The target is a phage replisome organizer N-terminal domain-containing protein from Phascolarctobacterium, and the sequence used here may cover just one domain of it.

Target sequence: MKDEKIHLVLHPDFFKQLKVKKMLRLPYGDKYLVIYIKMMLLAGKNDGYLKYDCKQEEFVEYLSLDLDESTNMVAEVLTFLLTNELAETHGKTAYLNGATYIGDNICSKETENKQ

The binder is a nanobody, numbered sequentially along its chain rather than by an antibody scheme.

Starting nanobody: QVQLVESGGGLVQAGGSLRLSCTASGRISSRYISAWFRQAPGKEREFLATVLSNGTILYYMDSVKGRFTISRDKGKNTVYLQMDSLKPEDTAVYYCTASIIGPNGEEYWGQGTQVTVSS

Co-folded model of the target and the binder:
């Protein structure tokens, strides 16, 4: 567990999203979805961002090592996410638009104030 | 409708260079991701390189790193693949793609251009 208080939220309707269904219909779609979930989990440590101190053309290589996945599959997944607006990039960073997280500030405030 | 036209293929001796071009025509925004693939007869298609809409290079296949360079000219909707230090195993049909960023996620492929590297 990255920071023990940051959790990725997979809503019950996660698999009903059209872009998730579209991904799963691709060859190797099951593996690509696993990679996407791994990316969202990793990005949760940094507010939804994936960032590396590297050259821009090395970003996918660094990410693939962090994910323990093949570089070409990570590149294909990231291309899919960018094309379908599930991610954005700026330089050596990628932001994952489709992820929702529960962290210390959100959980702590809700538990404290609503109880 | 979008069409992609590759050019620059041909016959070259081992150690030589070629520059492939892929020009997008039709009503296409500059907001597309472009890639190069290749396929030799009887082999699986290989994903070679990707460049983002802003010119950022996302990916190179390991066997072409340092020899191939992808780039783009946003003003002309053209993507290039500079191929240096060519080897006979680079012989293949080379395809470019354009993945249109948006709600539909449309992908277009060129017709392919033959590259033949003689020993």
């Amino acid at each position: 567990m990255k920071d023990e208080k940051i959790h990725l939220v997979l809503h019950p309707d996660f698999f009903k999203q059209l872009k998730v269904k579209k991904m799963l219909r691709l060859p190797y779609g099951d593996k690509y979805l696993v990679i996407y979930i791994k990316m969202m989990l990793l990005a949760g440590k940094n507010d939804g961002y994936l960032k590396y101190d590297c050259k821009q053309e090395e970003f996918v290589e660094y990410l693939s090592l962090d994910l323990d996945e093949s570089t070409n599959m990570v590149a294909e997944v990231l291309t899919f996410l960018l094309t379908n607006e599930l991610a954005e990039t700026h330089g050596k960073t990628a932001y994952l638009n489709g992820a929702t997280y529960i962290g210390d500030n959100i959980c702590s405030k809700e538990t404290e104030n609503k109880q | 409708q979008v069409q992609l036209v590759e050019s620059g293929g041909g016959l070259v001796q081992a150690g030589g260079s070629l520059r492939l071009s892929c020009t997008a025509s039709g009503r296409i925004s500059s907001r597309y991701i472009s890639a190069w693939f290749r396929q030799a007869p009887g082999k699986e298609r290989e994903f070679l390189a990707t460049v983002l809409s802003n010119g950022t290079i996302l990916y190179y296949m390991d066997s072409v790193k340092g020899r191939f360079t992808i780039s783009r000219d946003k003003g002309k909707n053209t993507v290039y693949l500079q191929m240096d230090s060519l080897k006979p195993e680079d012989t293949a049909v080379y395809y470019c793609t354009a993945s249109i960023i948006g709600p539909n996620g449309e992908e277009y492929w060129g017709q392919g251009t033959q590259v033949t590297v003689s020993s």

The site is mostly helical. It includes the target's Leu18, Lys19 and Lys22, a stretch from Gln56 to Glu61, and a helical face from Thr71 to Asn84, followed by Glu85 in a loop. The nanobody meets it with all three CDRs and part of its framework. All structures and binding effects here come from computer modelling, not from measurement.

Each round mutates the running best, at first the starting nanobody, and is compared with it. What happens in round one, when L52S/Y59Q/I101T/P103H changes CDR2 and CDR3 together?

Result: predicted binding is greatly reduced, and the model cannot place the variant reliably. The binder's Tyr59 had rested against the target's Thr71, Asn72 and Ala75, while the other three positions made only glancing contacts. Trading an aromatic ring and nonpolar side chains for polar ones may weaken the packing, but no single mutation can be blamed.

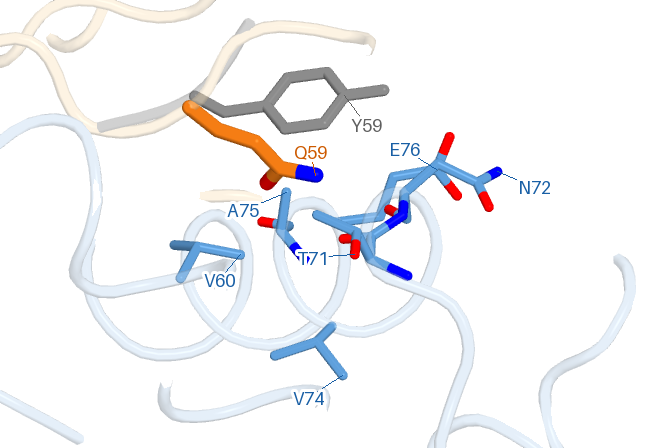
Y59Q laid onto the earlier pose near target Thr71, Asn72 and Ala75, with the old side chain gray, the new one orange and target residues blue. The close-ups each come from a single predicted structure, whose polar contacts are dashed; a bond that most other predictions lack is treated as absent in the text.

What does the single mutation S99T do in CDR3?

Result: the variant ranks far lower, with no dependable binding position. The binder's Ser99 sits against the target's Thr83. Threonine keeps the hydroxyl and adds only a methyl group, which suggests that there is very little spare room here.

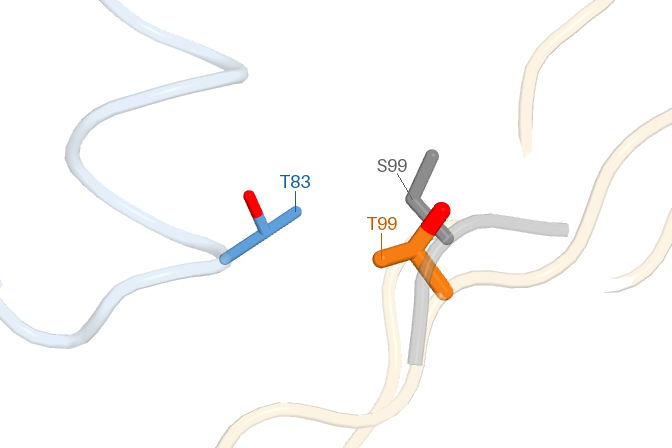
S99T beside target Thr83.

How does P103K, further along CDR3, fare?

Result: predicted affinity falls. Like the proline, the lysine only brushes the target's Lys19 and Glu85, so its charge gains no salt bridge. Elsewhere, the binder's Thr56 loses its hydrogen bond to the target's Gln56. Proline restricts the backbone, and removing it may loosen the loop.

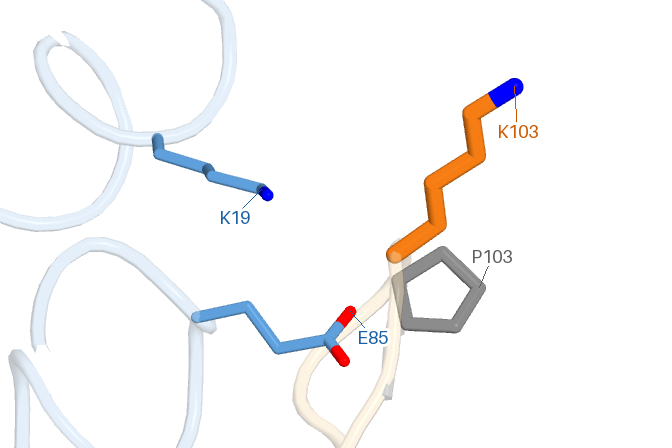
P103K with target Lys19 and Glu85.

What about I101M, which exchanges one hydrophobic CDR3 residue for another?

Result: the modelled interface deteriorates sharply, and the docking becomes uncertain. The binder's Ile101 made only light contact with the target's Leu82, Thr83 and Glu85, so lost contacts hardly explain the drop. Methionine is longer and lacks isoleucine's branch next to the backbone, so it may support the loop's shape less well.

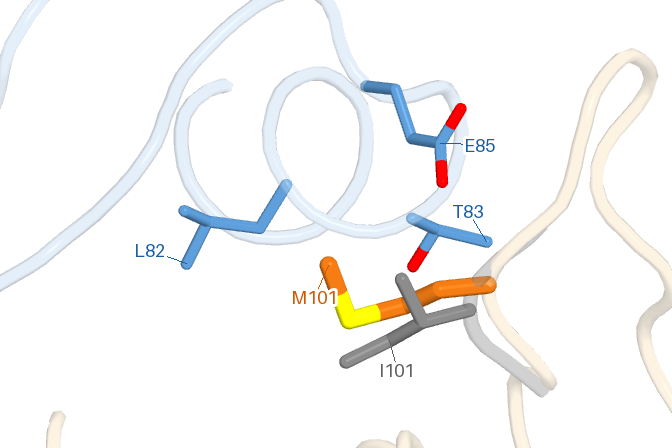
I101M with target Leu82, Thr83 and Glu85.

What follows from G102H, at the next position?

Result: it is predicted to impair binding severely, leaving no trustworthy model of the complex. The binder's Gly102 forms a hydrogen bond from its backbone to the backbone of the target's Thr83. Such a bond needs the chains to come close, which is easiest without a side chain.

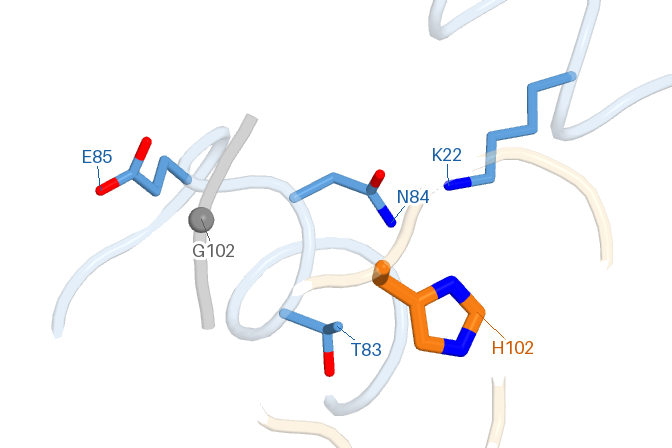
G102H laid onto the earlier pose near target Lys22, Thr83, Asn84 and Glu85.

How does tyrosine do in the same place, as G102Y?

Result: this variant also ranks far lower. The model finds no settled arrangement to replace the one with the backbone bond to the target's Thr83. A large ring can add packing, but it probably has no room here.

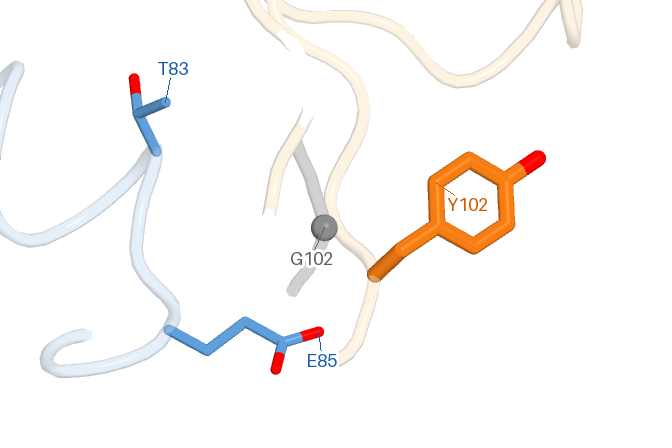
G102Y with target Thr83 and Glu85.

What comes of I33V/N54D/G55D/I100P, spread over all three CDRs?

Result: predicted binding is reduced. The binder's Ile33 lay against the target's Thr79 and Leu82, whereas the shorter valine meets Thr83. Positions 54 and 55 make no lasting contact before or after, and position 100 still only grazes Thr83.

The binder's Tyr59 gains contact with the target's Val60, but its Leu58 loses that contact, and the hydrogen bonds from binder Thr56 to target Gln56 and from binder Asn104 to target Lys22 disappear. The fit seems to have shifted, though we cannot say which mutation moved it.

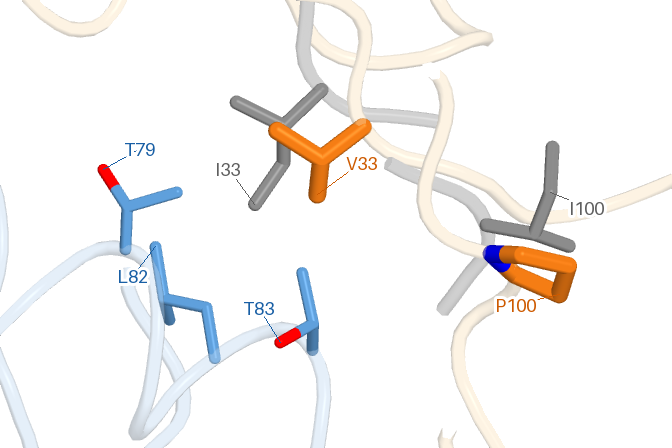
I33V and I100P with target Thr79, Leu82 and Thr83.

What does an acidic side chain do in CDR3, with G102E?

Result: predicted affinity falls steeply, and the binder's placement is again unreliable. Glutamate could be repelled by the target's nearby Glu85. Since histidine and tyrosine fare similarly, however, the simpler inference is that a side chain disrupts the close backbone approach to the target's Thr83.

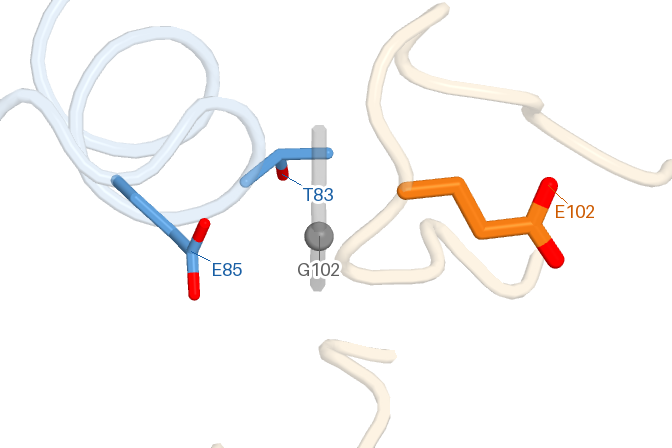
G102E laid onto the earlier pose near target Thr83 and Glu85.

How does I101V, which removes one carbon, compare?

Result: predicted binding is improved, and this variant becomes the running best. Valine makes the same light contacts with the target's Leu82, Thr83 and Glu85, so contacts do not explain the gain. Unlike methionine, it keeps the branch next to the backbone, which may suit this loop.

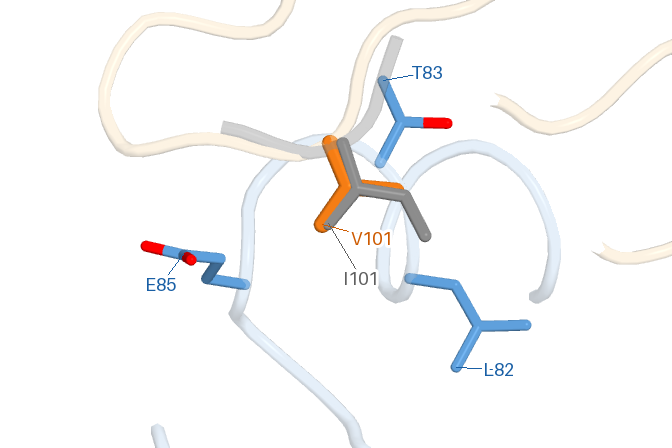
I101V with target Leu82, Thr83 and Glu85.

With Val101 carried forward, what is the effect of S99D?

Result: the variant ranks far below the running best and has no well-defined binding position. Aspartate puts a larger, charged group where serine fitted against the target's Thr83. Burying a charge is costly, but neutral threonine also fared badly, so size is the likelier shared cause.

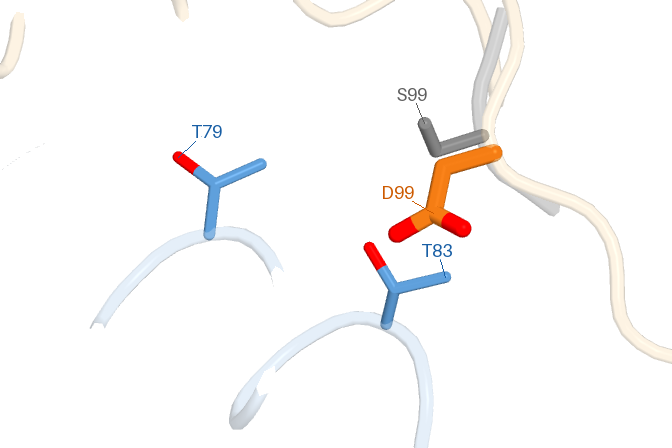
S99D laid onto the earlier pose near target Thr79 and Thr83.

What happens when L58V shortens a side chain in CDR2?

Result: predicted binding is greatly reduced. The binder's Leu58 nestles against the target's Val60 and Leu78, while valine only skims these residues and Glu57. The binder's Val101 gains contact with the target's Glu85, without making up the difference. This hydrophobic patch appears to need leucine's reach.

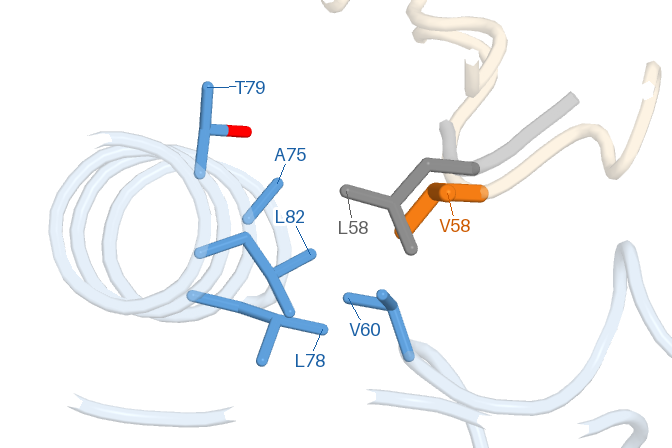
L58V with target Val60, Leu78 and neighbouring residues.

How does G102E behave now that its neighbour is Val101?

Result: once more it ranks far lower, and the model cannot settle on a complex. A smaller neighbour evidently does not make glutamate acceptable where glycine bonds to the backbone of the target's Thr83.

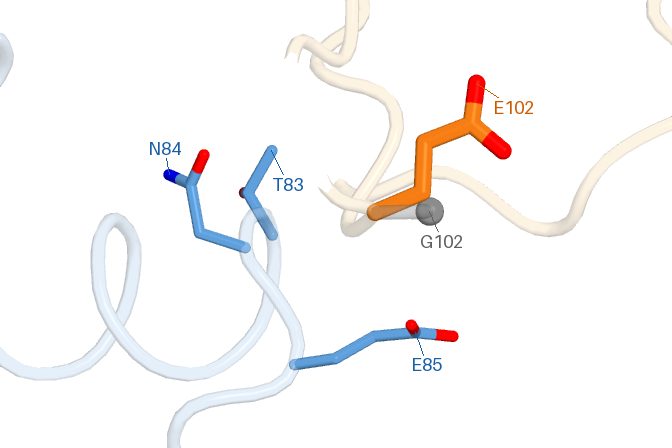
G102E laid onto the earlier pose near target Thr83, Asn84 and Glu85.

Turning to CDR1, what does R31Y do?

Result: the modelled interface deteriorates badly, to the point that the binder's position is in doubt. The binder's Arg31 forms a salt bridge with the target's Glu85. Tyrosine has no positive charge to offer, so that pairing is probably an important anchor.

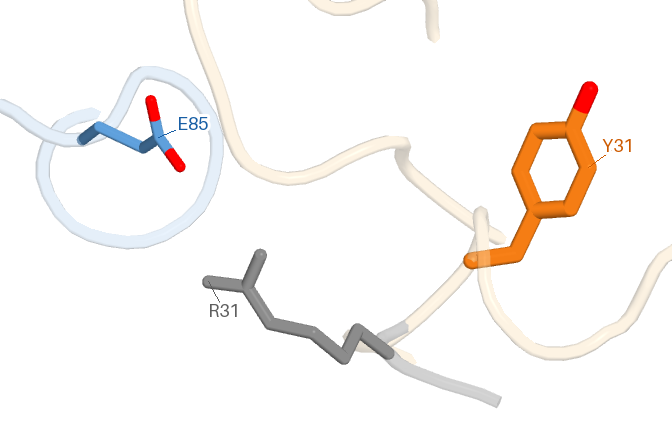
R31Y laid onto the earlier pose near target Glu85.

And Y59F, which removes a hydroxyl from CDR2?

Result: predicted affinity falls a long way. Phenylalanine still lies against the target's Thr71 and Ala75, but it leaves Asn72 and meets Val60. The binder's Tyr60 and Val101 gain contacts with the target's Glu57 and Thr83, respectively, while its Ile33 loses the target's Thr79. The binder's Asp62 also comes close to the target's Glu61, a pairing of like charges. The hydroxyl may therefore help hold the ring, and with it the binder, in register.

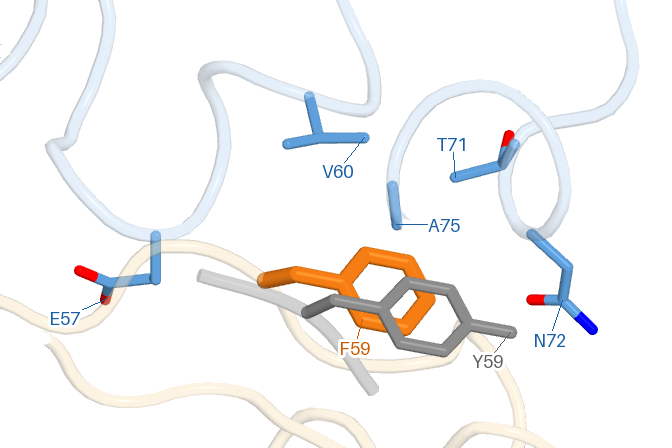
Y59F with target Val60, Thr71, Asn72 and Ala75.

What is the effect of E107T, near the end of CDR3?

Result: it is predicted to improve binding, and it joins Val101 in the running best. Neither glutamate nor threonine holds a steady contact with the target, so the effect seems indirect. The binder's Gly105 gains a backbone hydrogen bond to the target's Asn84, while the contacts from binder Asn104 to target Lys22 and from binder Ile33 to target Thr79 weaken or vanish. The loop may be settling differently.

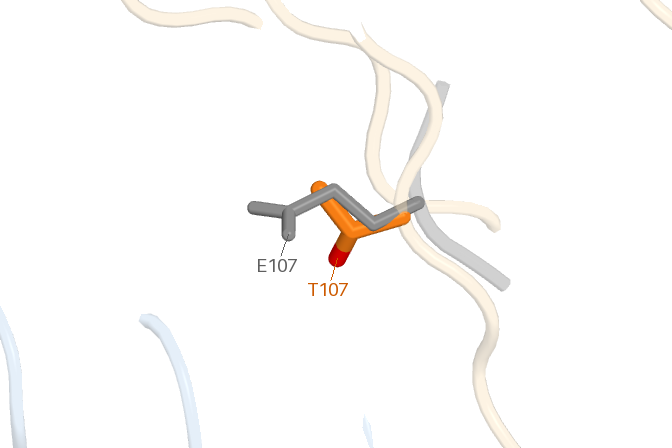
E107T, with no target residue close enough to be drawn.

What does N104I, a polar-to-hydrophobic change in CDR3, bring?

Result: predicted binding is essentially unchanged, and the mutation is not kept. The binder's Asn104 now only brushes the target's Leu18, Lys22 and Asn84, whereas isoleucine sits firmly against Leu18 and Lys19. The chemistry looks suitable, yet closer contact does not by itself raise the ranking.

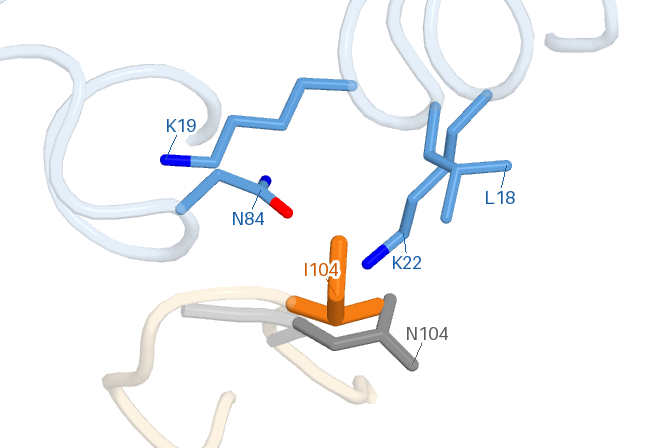
N104I with target Leu18, Lys19, Lys22 and Asn84.

How does the combination S30D/G55D/V101I/N104I fare?

Result: the modelled interface improves, and all four mutations enter the running best. The binder's Ile104 meets the target's Leu18, and the restored Ile101 lies against the target's Glu85, as valine had come to do. Neither new aspartate makes a lasting contact. The binder's Ile33 regains the target's Thr79, and its Leu52 closes on the target's Leu82.

No one mutation earns the credit. N104I was neutral alone, G55D was earlier part of a lower-ranked set, and V101I undoes a previous gain, so their effects may depend on one another.

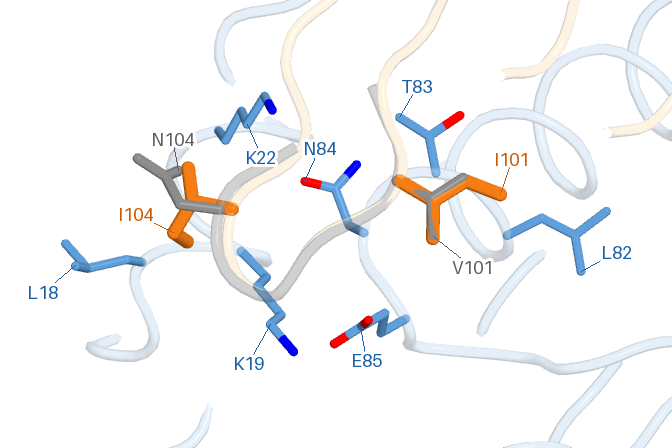
V101I and N104I with target Leu18, Lys19, Lys22 and Leu82 to Glu85.

What does G105S do in this version of CDR3?

Result: predicted binding is sharply reduced, and the running best stands. The binder's Gly105 makes backbone hydrogen bonds to the target's Lys22 and Asn84. Serine keeps the backbone bond to Lys22, offers side-chain bonds to both residues and touches the target's Thr83. However, the binder's Gly102 loses its backbone bond to Thr83, suggesting that the added contacts displace a more valuable one.

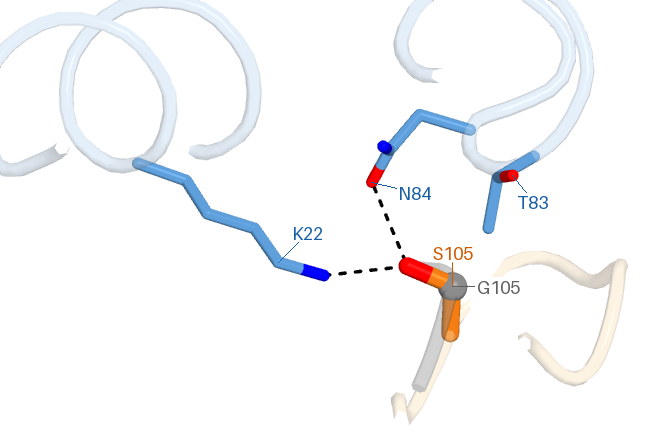
G105S with target Lys22, Thr83 and Asn84.

The overall best design carries S30D/G55D/N104I/E107T, with position 101 back at isoleucine. It ranks far higher than the start, and its interface is predicted with confidence.

Final nanobody: QVQLVESGGGLVQAGGSLRLSCTASGRISDRYISAWFRQAPGKEREFLATVLSNDTILYYMDSVKGRFTISRDKGKNTVYLQMDSLKPEDTAVYYCTASIIGPIGETYWGQGTQVTVSS

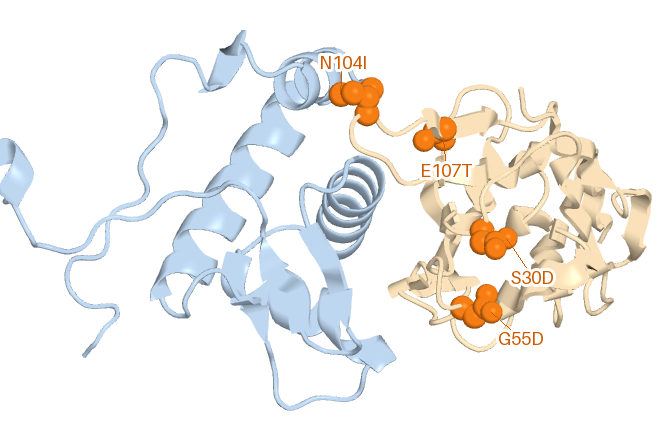
The final complex, with the target pale blue, the binder pale orange and side chains that differ from the start as orange spheres.

So what does this target want from a binder? Along its helices, the predictions favor a full-length Leu58 against target Val60 and Leu78, and Tyr59 against target Thr71 to Ala75, with a hydrogen bond to Asn72 in the final model. The binder's Ile33, Phe47 and Leu52 extend this packing over target Ala75, Glu76, Thr79 and Leu82, though none was tested alone. A positive Arg31 is favored opposite target Glu85.

In CDR3, the predictions favor a small Ser99, a compact branched hydrophobic residue at 101, Pro103, and glycines at 102 and 105, whose backbones bond to target Thr83, Lys22 and Asn84. Isoleucine is accommodated at 104 beside target Leu18, and threonine is preferred to glutamate at 107. The changes to avoid, according to the models, are shortening Leu58, removing Tyr59's hydroxyl or Arg31's charge, placing methionine at 101, and above all adding bulk where CDR3 runs close to the target's Thr83.